User: The target is a DUF4276 family protein.

Target sequence: MVKASFIVEGQTEIELVRSDYFKKWLMQYCGIELIGNPKDGNCKGKGNMCAAKLEALAEKIRKQDAPDVIVVLADLDPDADVLCITERKKRIGSRHIDLVVIARNALEAWFLADTEAMRSWLRDGQFYEPVPESHMQPWDALKNYGKAANRGPGSKPGFARKFIRDQRFDLERAASHENCPSASYCVEKLKQLGNKGKS

Starting minibinder: MARRPRITLAERRRLRRASRAFERFMDAHDDEGAIRLLRRLYRRIDDQRMKARADMVIQELVDGDGDAFARRKMAEFARLFFARR

Modelled complex:
């Protein structure tokens, strides 16, 4: 069992990482035990996802929790048309970090990619988002879909928590969407990371 | 009606040139060259679906999973580009 701690960019990522769903999914399907307090890995915004601050945070986490691996989960910059994911990863840095996962544009694109959960939230059995990663601001897309269905999502962290728990968001369903490759990357690499601990 | 994507002759030629250049970089074991090439291509893609796919190919190159894997991912991207509705 590979012991992992997560460093996350913000509100939606922390709700995913601290969820019972994600802890169980990591254990059952990746062979990963999530350890440490998820709040200790919260960078609280894009400006803190830089190499120097991540190095210090990673050292603190290794001292406190001694994980086998550290994983960063972050969003792509709002200017995604001028930056690719690997340029964002370079700015984050890789020293002391074993895997960096970037949600293309934002983590909410993965919520849009889970058709079953979105249909449940909107009470619309016909809902389908054809290109979850086309929205430069996926949260705004969620708000617009909700408005059209008389469903307000509320705050980002409140929505994420309820969407995961009550709509039973499933990362595997998001990864299986034909047009959400950043979720597919996440699932693939976490499963690979858990397998690296087996010799 | 809206089934045919708007892939111009210029876009087709650009992808073919990029594919040939990619293969030359891979034959020379020049991962840095291949990455720079694909980043330039990425910036010129307007279709967000294809842009996300190109981003995936770049990630697989940076991960360093081997030349055969990188070539397969590039070929898959090219096929999706040409098969768009």
């Amino acid at each position: 069992m590979v012991k992992a701690s997560f460093i996350v960019e913000g509100q939606t990522e922390i709700e995913l990482v601290r969820s019972d769903y994600f802890k169980k999914w990591l254990m059952q399907y990746c062979g990963i035990e999530l350890i440490g307090n998820p709040k200790d890995g919260n960078c609280k915004g894009k400006g803190n996802m830089c190499a120097a601050k991540l190095e210090a945070l990673a050292e603190k986490i290794r001292k406190q929790d001694a994980p086998d691996v550290i994983v960063v989960l972050a969003d792509l910059d709002p200017d995604a048309d001028v930056l690719c994911i690997t340029e964002r990863k370079k700015r984050i840095g890789s020293r002391h970090i074993d895997l960096v996962v970037i949600a293309r544009n934002a983590l909410e694109a993965w919520f849009l990619a889970d058709t079953e959960a979105m249909r449940s939230w909107l009470r619309d059995g016909q809902f389908y988002e054809p290109v979850p990663e086309s929205h430069m601001q996926p949260w705004d897309a969620l708000k617009n879909y909700g408005k059209a269905a008389n469903r307000g999502p509320g705050s980002k962290p409140g929505f994420a928590r309820k969407f995961i728990r009550d709509q039973r968001f499933d990362l595997e369903r998001a990864a299986s969407h034909e047009n959400c490759p950043s979720a597919s990357y996440c699932v693939e690499k976490l499963k690979q990371l858990g397998n690296k601990g087996k010799s | 009606m809206a089934r045919r994507p708007r892939i111009t002759l210029a876009e087709r030629r650009r992808l073919r040139r990029a594919s040939r250049a990619f293969e030359r970089f891979m034959d020379a074991h020049d991962d840095e060259g291949a990455i720079r090439l694909l980043r330039r291509l990425y910036r010129r893609i307007d279709d967000q679906r294809m842009k996300a796919r190109a981003d995936m190919v770049i990630q697989e190159l940076v991960d360093g999973d081997g030349d055969a894997f990188a070539r397969r991912k590039m070929a898959e991207f090219a096929r999706l580009f040409f098969a768009r509705r």

Model: All structures and outcomes here are computed, with each effect judged from a predicted interface and nothing measured in a lab.

User: What does R to H at position 53, in the binder's third helix, do?

Model: It comes out ahead in the prediction and becomes the template, the design that further mutations build on. Like arginine, H53 hydrogen bonds to the backbone of target E178, but it also bonds to N179 and rests against P181. A compact ring with polar nitrogens seems to suit this spot.

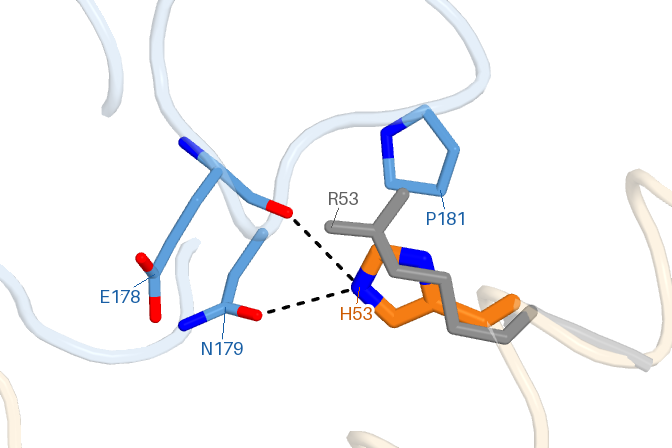
R to H at position 53 beside target E178, N179 and P181, with the old side chain gray, the new one orange and target residues blue. These views use one predicted model apiece and draw its polar contacts as dashes; the discussion ignores those that don't recur across predictions.

User: And D to S at position 67, in the loop after that helix?

Model: Predicted affinity increases, so S67 is kept. The aspartate had no stable contact, and serine only grazes target Q192. Binder F69, however, gains packing against target S184. Removing a charge may help this region settle, though that is an inference.

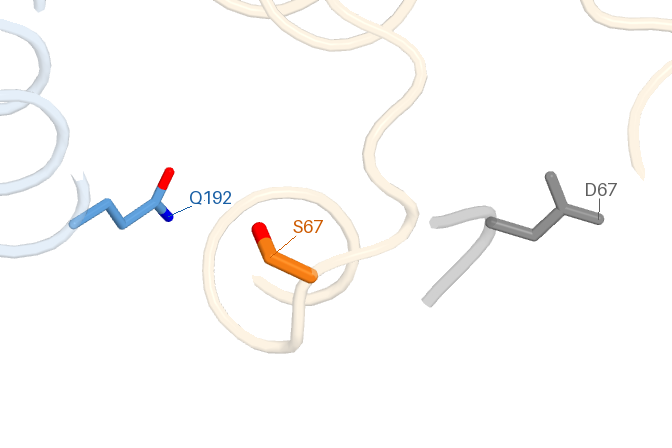
D to S at position 67 near target Q192, with the old binder overlaid on the new pose.

User: What about M to L at position 56 with E to L at position 60, both in helix 3?

Model: The pair is expected to enhance affinity and joins the template. L56 lies against target P181 and Y185, as methionine did. L60 keeps the glutamate's packing on Y185 but gives up its salt bridge to target K189. Leucines plausibly suit these ring surfaces, although neither mutation can be credited alone.

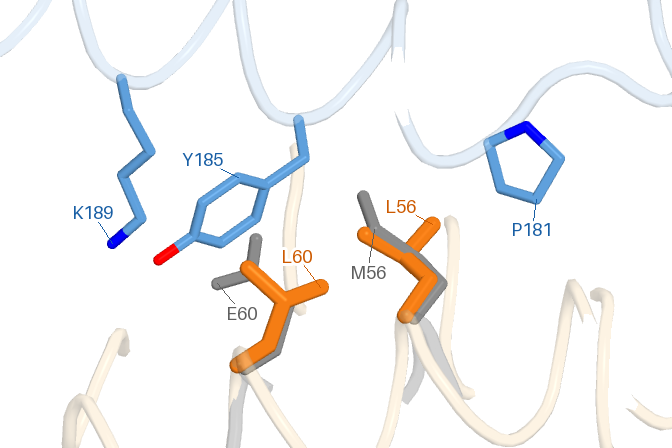
M to L at position 56 and E to L at position 60, with target P181, Y185 and K189.

User: How does D to E at position 55 fare with S to A at position 67?

Model: This variant falls far behind in the prediction and is dropped. E55 retains the aspartate's salt bridge to target R104 and hydrogen bond to the I85 backbone. A67 loses serine's light touch on target E188 and Q192, and binder F69 comes away from S184 and E188. The longer acid might shift the binder, but the loop mutation could also be responsible.

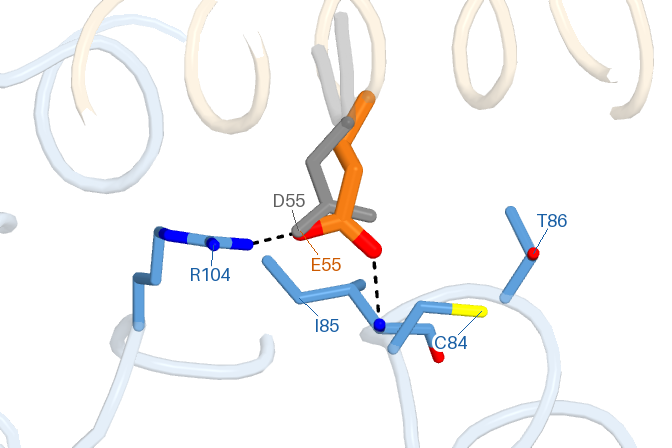
D to E at position 55, with target C84, I85, T86 and R104.

User: What happens with K to R at position 51, in helix 3?

Model: Predicted affinity holds steady, and the template keeps lysine. Either side chain only brushes target R104, so trading one positive charge for another probably matters little.

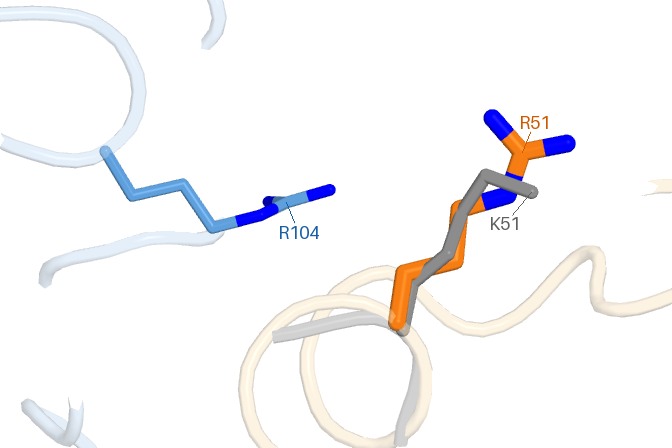
K to R at position 51 near target R104.

User: And I to F at position 7, in the opening loop, with E to G at position 23, in helix 1?

Model: Predicted affinity increases, and both are carried forward. Neither position has a lasting contact with the target, before or after. Binder Y42 picks up packing on target L83, while binder R39 nears the like-charged target K90. These contacts don't readily explain the gain, and the mutations can't be separated.

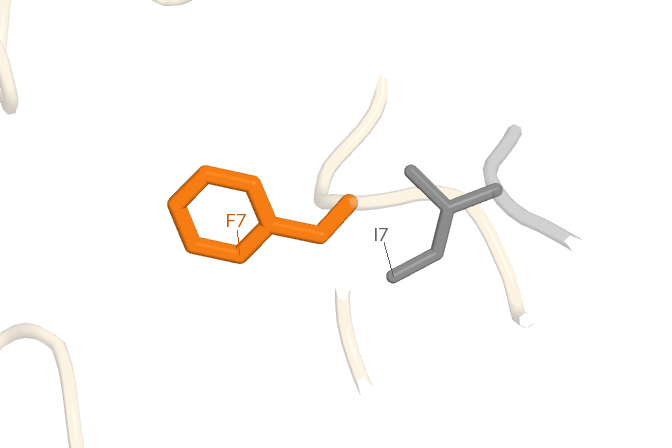
I to F at position 7, with the old binder overlaid on the new pose and no target residue close enough to draw.

User: What about Q to M at position 48 and D to L at position 55, both in helix 3?

Model: Together they are expected to reduce affinity, so the template stands. M48 still lies against target S134 but lacks glutamine's hydrogen bond to R104. L55 loses the salt bridge to R104 and the bond to the I85 backbone, and binder Y42 leaves target L83 and C84. Depriving R104 of polar partners is a likely cause, with each mutation's share unknown.

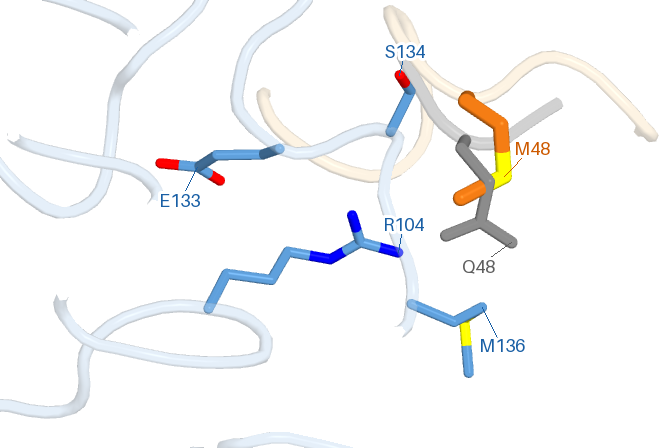
Q to M at position 48, with target R104, E133, S134 and M136.

User: In the same helix, how about R to S at position 49 with H to N at position 53?

Model: The variant comes out behind in the prediction and is set aside. S49 still hydrogen bonds to target N179 but loses arginine's packing on V131 and N179. N53 merely skims N179 and P181, without histidine's hydrogen bonds. The smaller side chains appear to cover this patch less well.

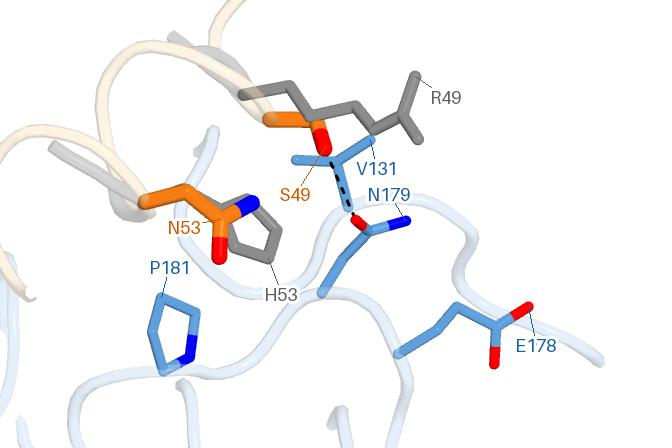
R to S at position 49 and H to N at position 53, with target V131, E178, N179 and P181.

User: What does D to E at position 63, near the end of helix 3, do?

Model: It draws level in the prediction, so D63 stays. Both acids hydrogen bond to target Y185 and pair with K189. Glutamate also reaches K89 and packs against Y185, to no evident benefit. This site seems to accept either length.

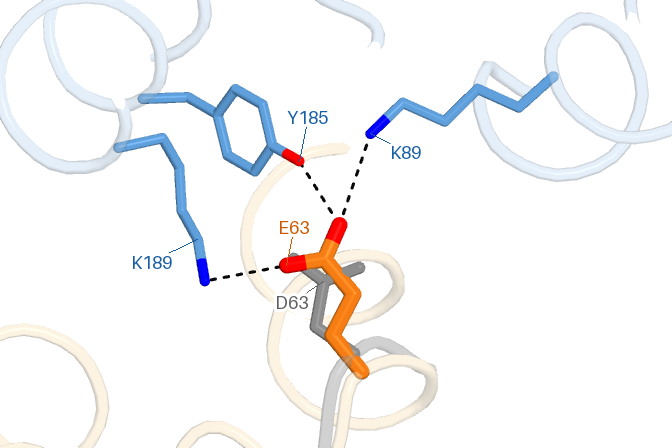
D to E at position 63, with target K89, Y185 and K189.

User: And D to P at position 46, in a loop, with F to M at position 81, in helix 4?

Model: Predicted affinity is essentially unchanged, and neither is adopted. Old and new residues alike make no persistent target contact. Binder R43 gains a salt bridge to target E87, apparently without consequence.

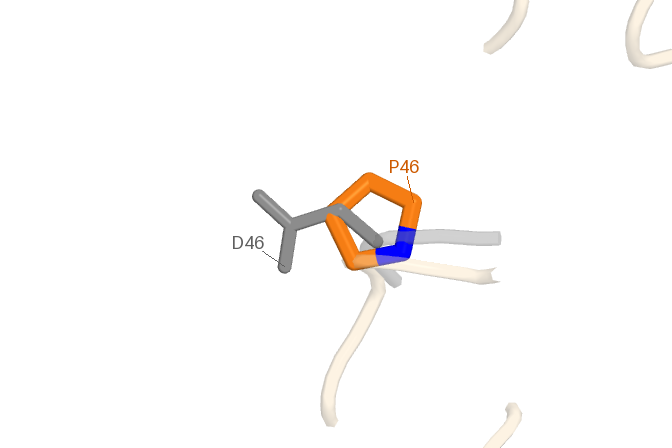
D to P at position 46, with no target residue close enough to draw.

User: What about Q to W at position 59 with D to R at position 63?

Model: Predicted affinity decreases sharply, and the template is retained. The variant has no reliable placement on the target, so its contacts can't be read. In the template, Q59 fits against target I85, K89 and Y185 and hydrogen bonds to K89, while D63 pairs with K189. Tryptophan may be too bulky, and arginine may be repelled by the lysines.

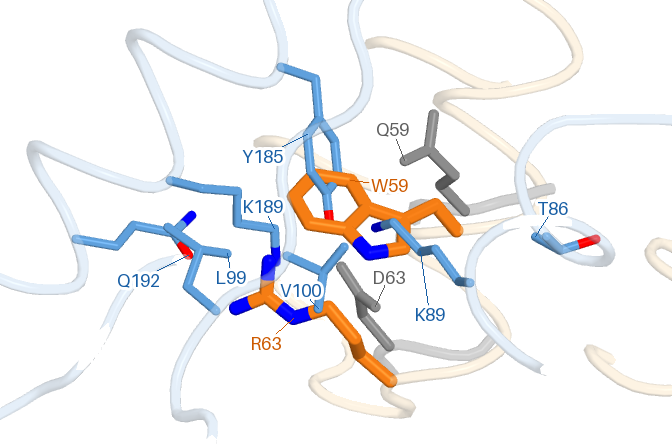
Q to W at position 59 and D to R at position 63, overlaid on the template's pose, with target T86, K89, L99, V100, Y185, K189 and Q192.

User: How does V to E at position 62, in helix 3, fare?

Model: The prediction is a tie, so valine remains. Glutamate packs against target T86, which valine only grazed, but its charge finds no partner there, perhaps explaining the lack of gain.

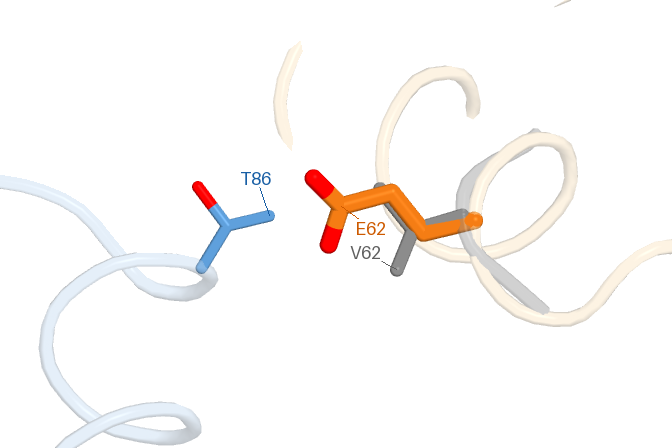
V to E at position 62 beside target T86.

User: And E to V at position 11, in helix 1?

Model: No real change in affinity is expected, and E11 stays. Neither residue engages the target, which fits an indifferent position.

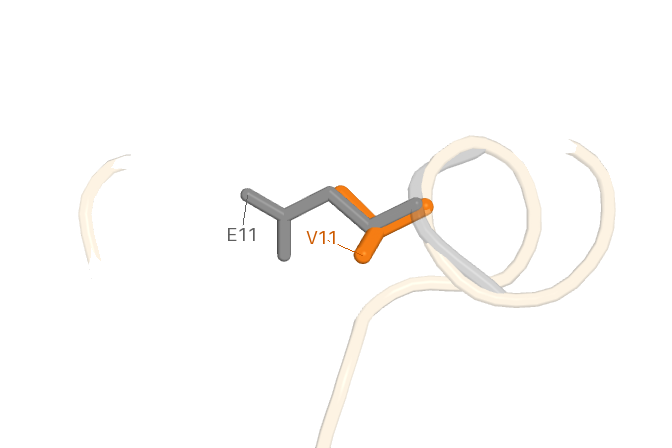
E to V at position 11, with no target residue close enough to draw.

User: What does K to R at position 51 do on the current template?

Model: Predicted affinity again stays level, so lysine is kept. Arginine now skims target V82 as well as R104, but the position still looks peripheral.

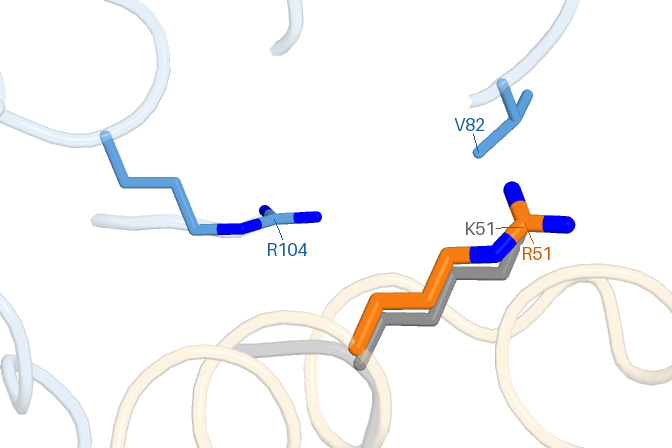
K to R at position 51 near target V82 and R104.

User: What about I to L at position 58, in helix 3?

Model: It is expected to reduce affinity and is not kept. Isoleucine packs against target T86, whereas leucine hardly reaches it. The two are the same size, so isoleucine's branch near the backbone probably gives the closer fit.

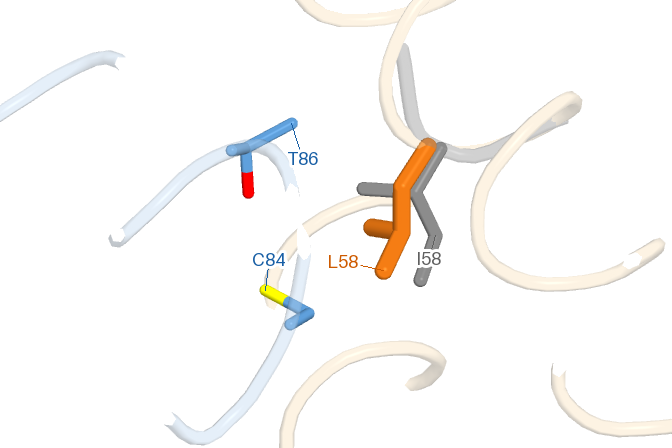
I to L at position 58, with target C84 and T86.

User: Which design is best overall?

Model: It is the template carrying F7, G23, H53, L56, L60 and S67. It comes out far ahead of the start in the prediction, with a confidently modelled interface.

Final sequence: MARRPRFTLAERRRLRRASRAFGRFMDAHDDEGAIRLLRRLYRRIDDQRMKAHADLVIQLLVDGDGSAFARRKMAEFARLFFARR

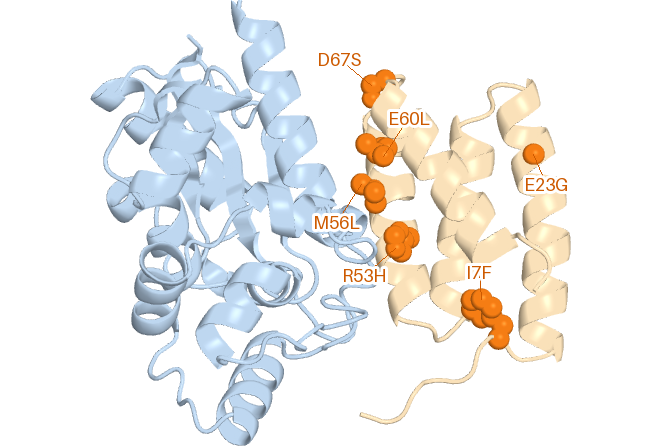
The final complex, with the target pale blue, the binder pale orange and side chains that differ from the start as orange spheres.

User: What does this target want from a binder?

Model: The predictions favor an interface carried by helix 3, supported by binder R39 and Y42 along target L83 to T86 and by binder F69 against target S184 and E188.

Target R104 appears to want polar partners, supplied by binder Y42, Q48 and a short acid at 55. Around target E178 to P181, the favored binder residues are histidine at 53 and a long side chain such as R49. Leucines at 56 and 60 cover target Y185, and isoleucine at 58 fits T86. Facing target K89 and K189, the predictions favor glutamine at 59 and either acid at 63, with serine at 67 in the adjoining loop.

They disfavor leucine at 58 and several combinations, each tested only as a pair: nonpolar residues at 48 and 55, smaller ones at 49 and 53, glutamate at 55 with alanine at 67, and tryptophan at 59 with arginine at 63.